Engineer: Which surface does this minibinder cover, and what are the sequences?

Analyst: It lies across strands and loops near the N-terminus of a bacterial methylated-DNA--protein-cysteine methyltransferase, where hydrophobic side chains sit among glutamates. The structures and binding effects all come from prediction, so they are informed guesses rather than measurements.

Engineer: The target sequence is: MSQFVSNYLSPLGGIVLAADEEGLTGLWFEGQKYFGGGLSEEAQEEETESIRSAKRWLDVYFSGREPDFTPPLHLTGTLFRCAVWKRLMEIPYGETTTYGEIAKELSAGGGTEKMSAQAVGGAVGHNPVSIIVPCHRVVGSRGQLTGYAGGLERKRSLLELERRQR

The starting binder, our first parent sequence, is: NLDEEKELRLMKLRIRLLKKRIEEFEELLPNLKKMAKNSSGKGAEEYIEKFKIYYKNYLESKKQLKEMIKEFEKEEKKEKKKKKR

Co-folded model of the target and the binder:
Amino acid sequence: MSQFVSNYLSPLGGIVLAADEEGLTGLWFEGQKYFGGGLSEEAQEEETESIRSAKRWLDVYFSGREPDFTPPLHLTGTLFRCAVWKRLMEIPYGETTTYGEIAKELSAGGGTEKMSAQAVGGAVGHNPVSIIVPCHRVVGSRGQLTGYAGGLERKRSLLELERRQR
Amino acid sequence: NLDEEKELRLMKLRIRLLKKRIEEFEELLPNLKKMAKNSSGKGAEEYIEKFKIYYKNYLESKKQLKEMIKEFEKEEKKEKKKKKR
């Protein structure tokens, strides 16, 4: 499947967007952990419709408003990772949840295996589409910002942006 | 060996993207300055603040480019040594 990439200039640093024919496959801050996971060396520089949709989404988001649409996404990974990422999409704008809460919810979803907060943390960290799949909204049980592929300063900034002033 | 060639091409792509991003900053920053000059009060302050934020990002991108070029050249040397045998 052909992949396409394009730059986006954000207030929190440069972003690379990646997409294929099905949708957005990546959104990475330059220099972040796990940058370019699944990106093909044959990817071409081109602004596809999925990439343009993601850029419009980011424009709204960085203006301080919640976007009212979701760009087409094409997320691939293990069943566990995809289940975690699907749950991340359900965390409302301006809200947070914990790694333990996600683990508890996924265990209750009919699986026979207990999920650990630690395993959830691994899946959260491998999120290929930063911001739009809102892994920054997951915090420690005491509210601590334990990790973020883009760095804790960026995580703090995203959470602050989503909170209303006063 | 084929995996190493793919990694070098991916590094090349990332370097090309970063160079293009730096060019985009070099276009954006003077425009923000101009918009600040052509605005007053709160509007001017907002453009000045955007300039400061994006100028910091621009400087970081230039630093990242230097680091990525050094890493690419290091990996390219290792590949040439392997081909020489």
């Amino acid at each position: 499947m052909s992949q396409f990439v394009s730059n986006y200039l954000s207030p929190l640093g440069g972003i690379v967007l990646a997409a294929d024919e099905e949708g957005l496959t990546g959104l990475w801050f330059e220099g972040q952990k796990y940058f370019g996971g699944g990106l093909s060396e044959e990817a071409q520089e081109e602004e596809t419709e999925s990439i343009r949709s993601a850029k419009r989404w980011l424009d709204v988001y960085f203006s301080g408003r919640e976007p009212d649409f979701t760009p087409p996404l094409h997320l691939t990974g293990t069943l566990f990772r995809c289940a975690v990422w699907k749950r991340l999409m359900e965390i409302p704008y301006g809200e947070t949840t914990t790694y333990g809460e996600i683990a508890k919810e996924l265990s209750a979803g009919g699986g026979t295996e207990k999920m650990s907060a630690q395993a959830v943390g691994g899946a959260v960290g491998h999120n290929p589409v930063s911001i739009i799949v809102p892994c920054h909204r997951v915090v420690g049980s005491r509210g601590q910002l334990t990790g973020y592929a883009g760095g804790l300063e960026r995580k703090r900034s995203l959470l602050e942006l989503e909170r209303r002033q006063r | 060996n084929l995996d190493e060639e793919k990694e070098l091409r991916l590094m090349k792509l990332r370097i090309r993207l970063l160079k293009k991003r730096i060019e985009e900053f070099e276009e954006l920053l003077p425009n923000l300055k101009k918009m600040a000059k052509n605005s007053s009060g709160k509007g001017a302050e907002e453009y000045i603040e955007k300039f400061k934020i994006y100028y910091k990002n621009y400087l970081e991108s230039k630093k990242q480019l230097k680091e990525m070029i050094k890493e690419f050249e290091k990996e390219e040397k290792k590949e040439k040594k392997k081909k020489k045998r």

Take L17M with E24P, in the binder's first helix. Leu17 packs against target Val5, Val16 and Glu45 and hydrogen-bonds to Asn7 through the backbone, while Glu24 rests on target Leu9. Is predicted binding improved over the parent sequence?

Analyst: No, it declines sharply. Met17 trades target Val16 for Ser6, Pro24 has no stable contact, and binder Tyr54 leaves target Leu9 and Ser10. Proline may distort the helix, though either substitution could contribute.

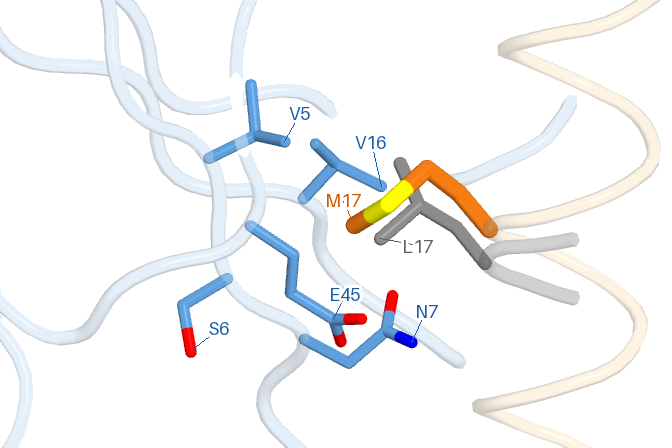
L17M beside target Val5, Val16 and Glu45, with the old side chain gray, the new one orange and target residues blue. Dashes in these pictures mark polar contacts in a single prediction; only those that persist from model to model count as bonds in the text.

Engineer: Binder Lys20 forms a salt bridge with target Glu45. Arg21 forms one with target Glu30, hydrogen-bonds to Asn7 and touches Leu9 and Gly14. Would K20E with R21V be a step backward?

Analyst: Yes, a large one in the model. Glu20 hydrogen-bonds to target Asn7 but sits near Glu45, and Val21 touches only Asn7. Repulsion between the glutamates is a plausible cause.

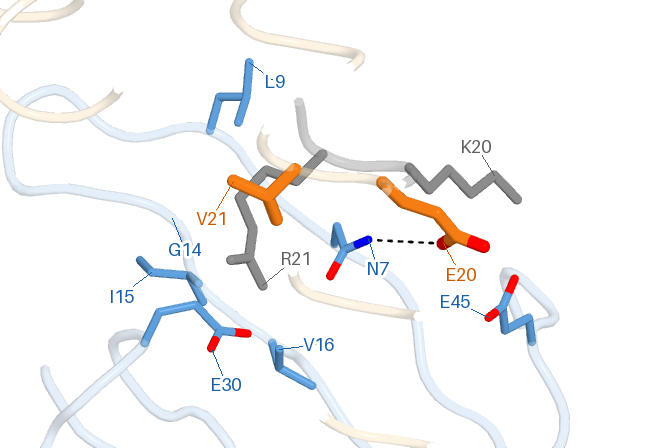
K20E and R21V near target Asn7, Glu30 and Glu45.

Engineer: Now pair K20E with N57D. Asn57, in the binder's second helix, hydrogen-bonds to the backbone of target Ser10 and Pro11 and lies against Gly13. Does this variant hold on more tightly?

Analyst: Seemingly not; its predicted grip is far looser, and no reliable bound arrangement emerges. Both substitutions bring negative charge toward an acidic surface, and aspartate cannot donate hydrogen bonds as asparagine does.

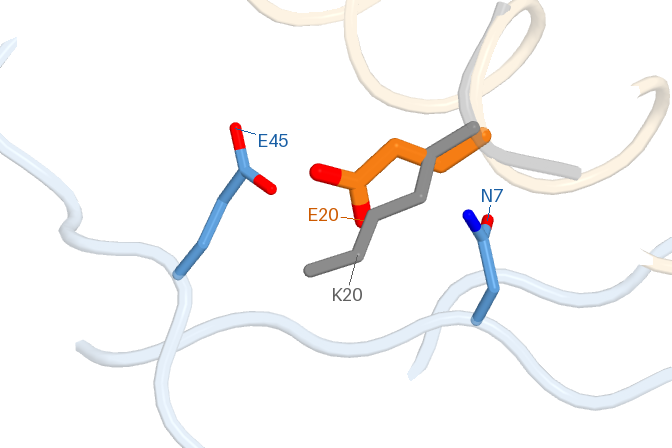
K20E near target Asn7 and Glu45, with the variant superimposed on the parent's pose.

Engineer: Binder Lys6 and Arg9 both touch target Glu41, with Arg9 making a salt bridge. Does K6R with R9K help or hurt?

Analyst: Neither, by prediction, so the parent sequence stays. Both still touch target Glu41, and the salt bridge passes to Arg6. The exchange seems to preserve much the same chemistry.

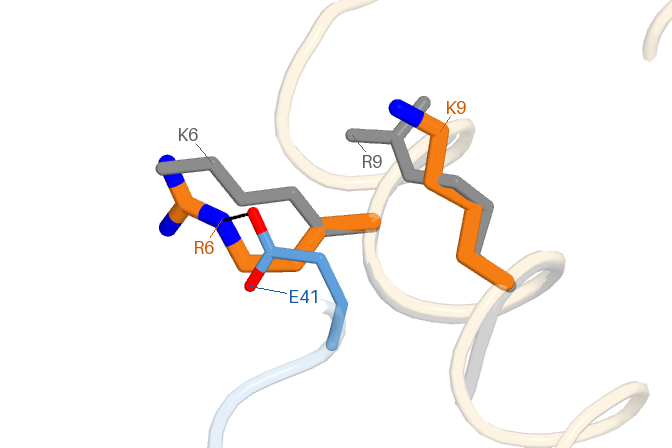
K6R and R9K around target Glu41.

Engineer: Binder Tyr54 covers target Leu9, Ser10 and Pro11, next to Asn57's hold on that loop. Compared with the parent sequence, does Y54H with N57K improve binding?

Analyst: No, predicted binding falls steeply, and the model cannot place the binder with confidence. Histidine offers less hydrophobic surface and lysine lacks the short amide, so both may fit the loop poorly.

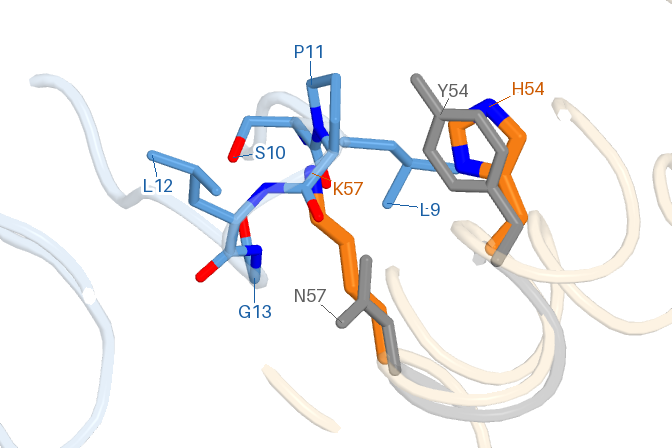
Y54H and N57K by target Leu9 through Gly13, with the variant overlaid on the parent's pose.

Engineer: Binder Ile53 leans on target Pro11, in the loop Asn57 hydrogen-bonds to. Would I53L with N57F set us back?

Analyst: Yes, modelled binding worsens greatly. Leu53 keeps target Pro11, and Phe57 lies against Pro11, Leu12 and Gly13, but the backbone hydrogen bonds vanish. Binder Tyr54 also loses target Leu9 and Pro11. Added hydrophobic bulk apparently does not compensate.

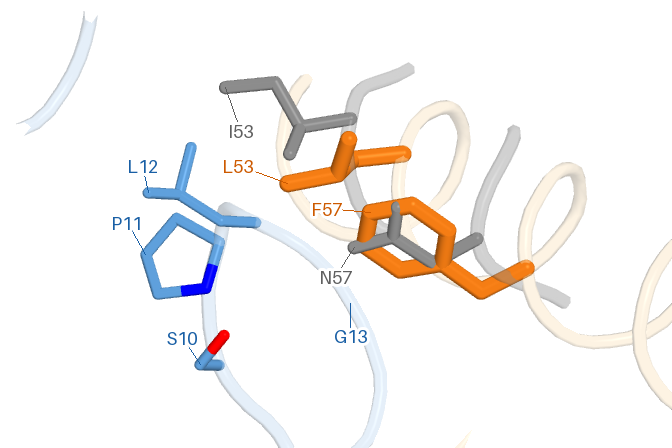
I53L and N57F against target Ser10, Pro11, Leu12 and Gly13.

Engineer: Binder Arg21 reaches from target Asn7 to Glu30, and Met68 only grazes Glu30. Does R21W with M68R grip more tightly?

Analyst: Seemingly not; the computed grip loosens a great deal. Trp21 spreads over target Asn7, Gly14, Ile15, Val16 and Glu30 and hydrogen-bonds to Ile15's backbone, while Arg68 finds no lasting partner. Binder Leu17 loses target Val5 and Glu45, so the large ring may displace the helix.

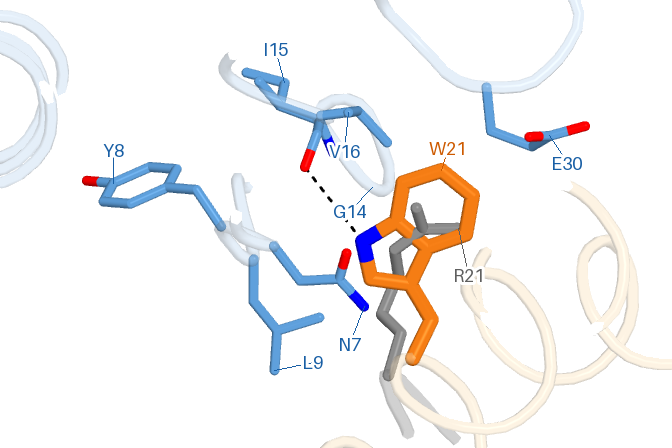
R21W among target Asn7, Gly14, Ile15, Val16 and Glu30.

Engineer: Binder Glu24 touches target Leu9, and Ile53 touches target Pro11. Does E24M with I53W help or hurt?

Analyst: It is predicted to hurt badly. Met24 reaches target Asn7 and Leu9, and Trp53 stays on Pro11. However, binder Asn57 loses its backbone hydrogen bonds and Arg16 its salt bridge to target Glu45, perhaps because tryptophan shifts the fit.

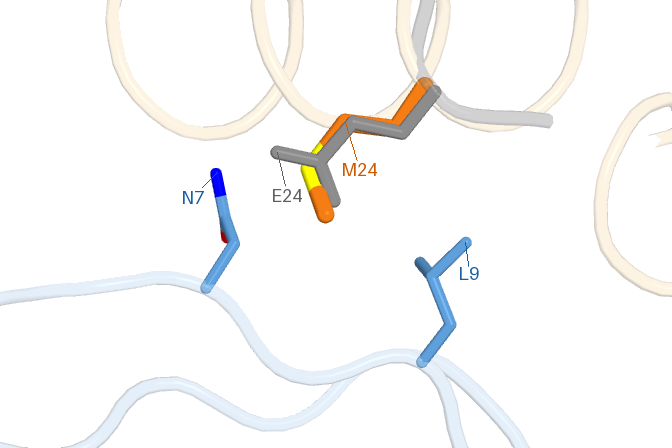
E24M beside target Asn7 and Leu9.

Engineer: Binder Lys6 touches target Glu41, and Leu17 sits on target Val5, Val16 and Glu45. Does K6Q with L17I bind better than the parent sequence?

Analyst: No, predicted binding declines, though less steeply. Gln6 makes no stable contact, and Ile17 keeps both valines and the Asn7 bond but leaves Glu45. Binder Asn57 also loses its bond to target Pro11. The lost charge or isoleucine's different branching could be responsible.

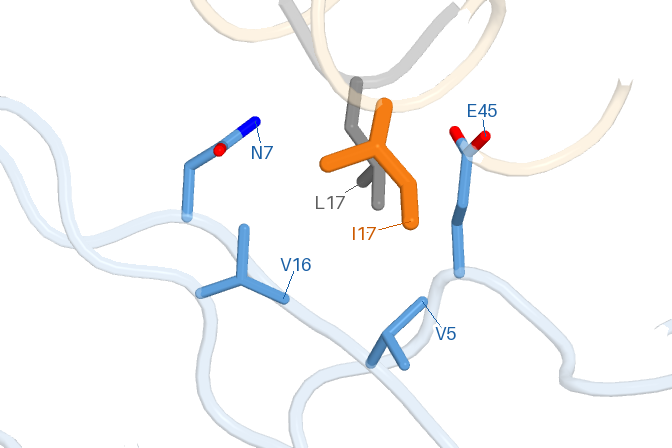
L17I with target Val5, Asn7, Val16 and Glu45.

Engineer: Binder Tyr54 lies over target Leu9 through Pro11, and Gln64 touches target Glu30. Would Y54N with Q64H be a step backward?

Analyst: Yes, the prediction is much worse, with no trustworthy complex to inspect. A small polar asparagine probably cannot cover the loop as tyrosine does, though His64's share is unknown.

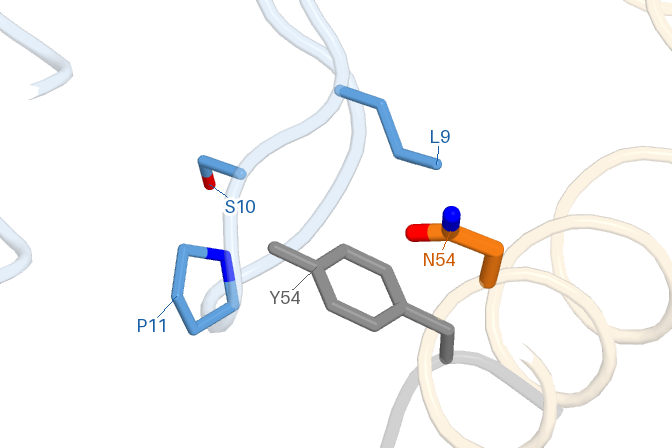
Y54N by target Leu9, Ser10 and Pro11.

Engineer: What about R9F with Y54M, replacing the binder's salt bridge to target Glu41 and its ring on the Pro11 loop? Is the hold tighter?

Analyst: Seemingly not; it is expected to be far weaker, and the binder's placement is uncertain. Phenylalanine cannot pair with a charge, and flexible methionine may be a poor replacement for a flat ring.

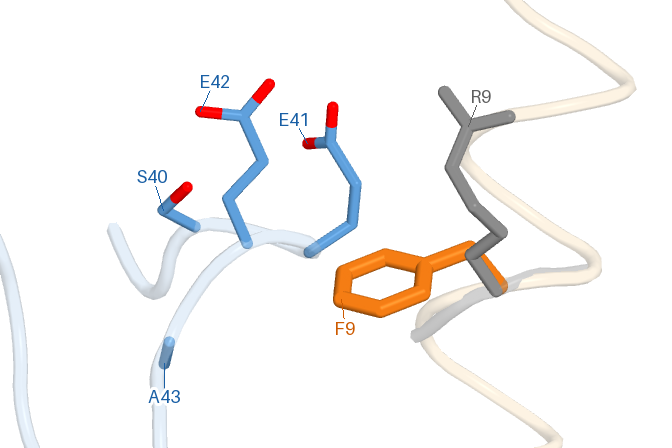
R9F near target Ser40 through Ala43, with the variant superimposed on the parent's pose.

Engineer: Take binder Leu17, on the target's valines, and Tyr54, on its Pro11 loop. Does L17I with Y54W help or hurt?

Analyst: It hurts severely in the model, which settles on no dependable pose. L17I cost less alongside K6Q, which casts suspicion on Trp54. Being aromatic may not be enough at that position.

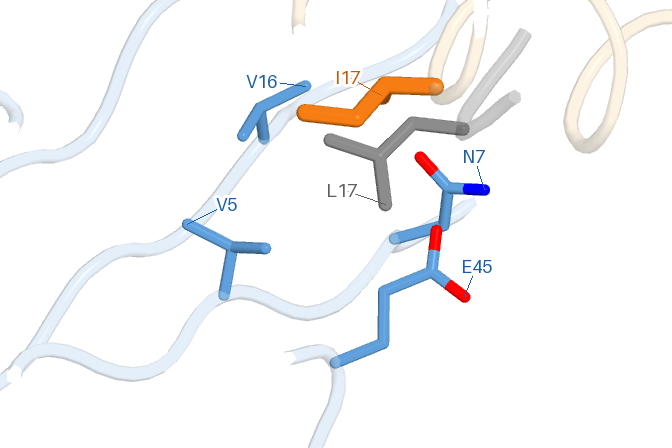
L17I near target Val5, Asn7, Val16 and Glu45.

Engineer: Binder Arg21 bonds to target Asn7 and Glu30, and Glu24 rests on target Leu9. Against the parent sequence, does R21A with E24L improve binding?

Analyst: Yes, predicted binding improves, and this variant becomes the parent sequence. Ala21 only brushes target Asn7 and Leu9, while Leu24 packs against Leu9. Binder Leu13 gains target Leu39, Leu18 gains Glu30, and Lys20 trades its Glu45 salt bridge for contact with Asn7. Leucine plausibly suits the hydrophobic Leu9, and alanine may let the helix settle, but their effects cannot be separated. The old salt bridges from positions 20 and 21 appear dispensable here.

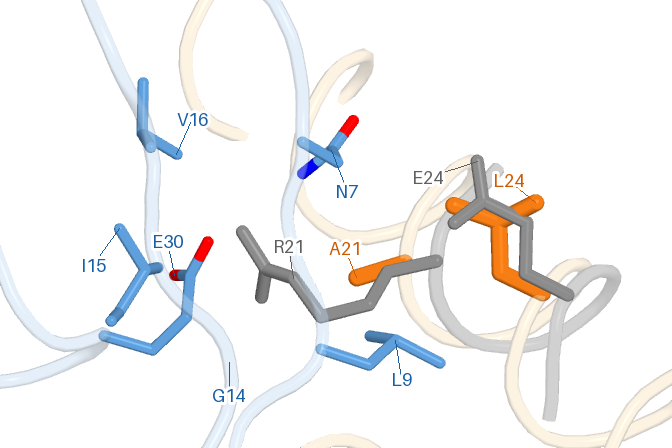
R21A and E24L facing target Asn7, Leu9 and Glu30.

Engineer: In that parent sequence, Leu13 touches target Leu39, and Arg16 forms a salt bridge with target Glu45. Would L13F with R16Y be a step backward?

Analyst: Yes, computed binding worsens greatly. Phe13 contacts target Ala43 instead, and Tyr16 offers Glu45 a hydrogen bond without charge pairing. Binder Lys6, Leu17 and Lys20 also lose contacts, suggesting the rings disturb this helix's seating.

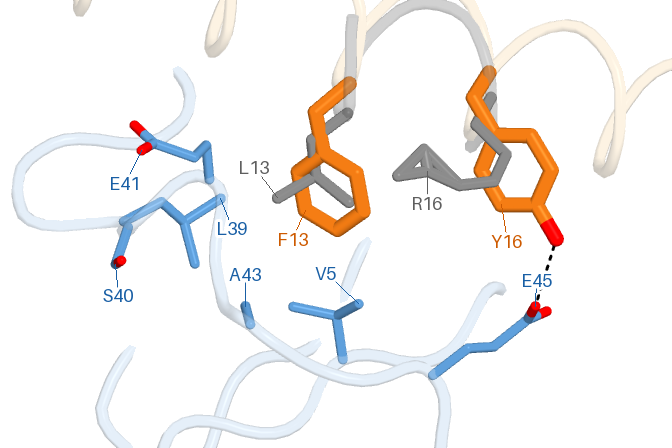
L13F and R16Y near target Leu39, Ala43 and Glu45.

Engineer: Binder Arg14 now touches just target Phe35, and Gln64 touches target Glu30. Does R14K with Q64I hold on more tightly?

Analyst: Seemingly yes, by prediction, and both substitutions join the parent sequence. Lys14 keeps target Phe35 and hydrogen-bonds to its backbone. Ile64 packs against target Glu30 and Gly31, and binder Ser61 gains a hydrogen bond to Glu30. A closer fit to these loops may explain the gain, with neither substitution isolated.

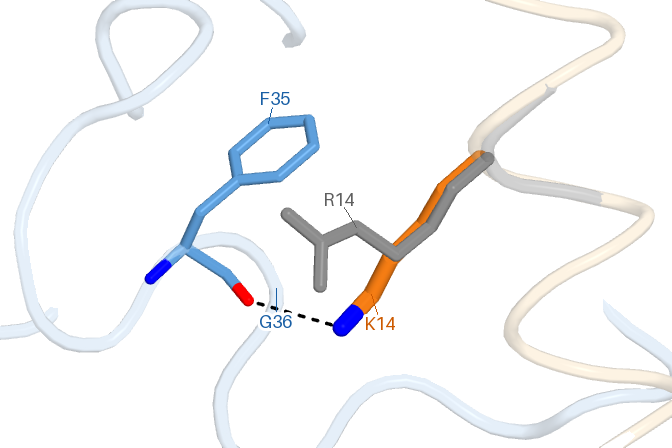
R14K beside target Phe35 and Gly36.

Engineer: Binder Leu10 touches target Leu39 and Glu41, and Leu17 still covers target Val5, Val16 and Glu45. Does L10Y with L17W help or hurt?

Analyst: It is predicted to hurt greatly, leaving no credible bound arrangement. The large rings may not fit where the leucines lie.

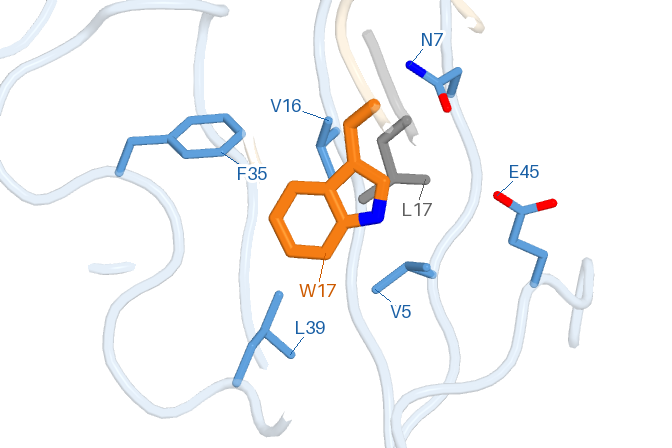
L17W among target Val5, Asn7, Val16 and Glu45.

Engineer: Which design comes out best overall?

Analyst: The one carrying R14K, R21A, E24L and Q64I. It is predicted to bind better than the starting design, with a confidently modelled interface.

Its sequence is: NLDEEKELRLMKLKIRLLKKAIELFEELLPNLKKMAKNSSGKGAEEYIEKFKIYYKNYLESKKILKEMIKEFEKEEKKEKKKKKR

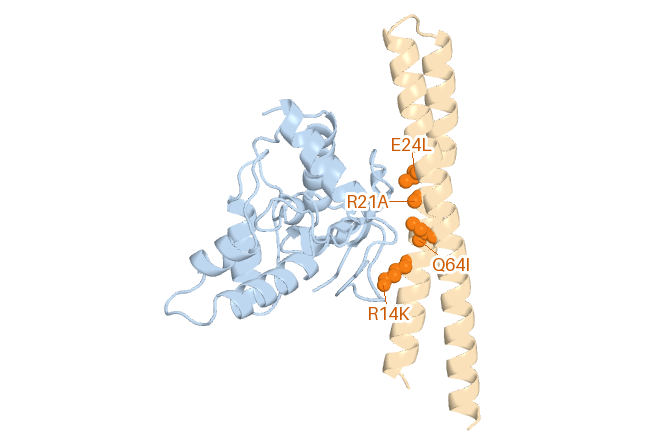
The whole final complex, with the target pale blue, the binder pale orange and side chains changed from the start as orange spheres.

Engineer: What does this target want from a binder?

Analyst: Along the binder's first helix, the predictions favor leucines at 10 and 13 against target Leu39, at 17 against Val5 and Val16, and at 24 beside Phe25 against Leu9, with a small residue at 21. They favor positive side chains at binder positions 6 and 9 for target Glu41 and at 16 for Glu45, plus Lys14 for the Phe35 backbone.

On the second helix, they favor Ile53, Tyr54 and Asn57 on the target loop around Pro11, with Ser61 and Ile64 at target Glu30. Every variant replacing Tyr54 or Asn57 is predicted to be far worse, although substitutions always come in pairs, so individual roles remain inferences. The predictions argue against proline within the first helix, negative charge at binder positions 20 and 57, and bulky rings in place of the interface's leucines, isoleucine or arginines.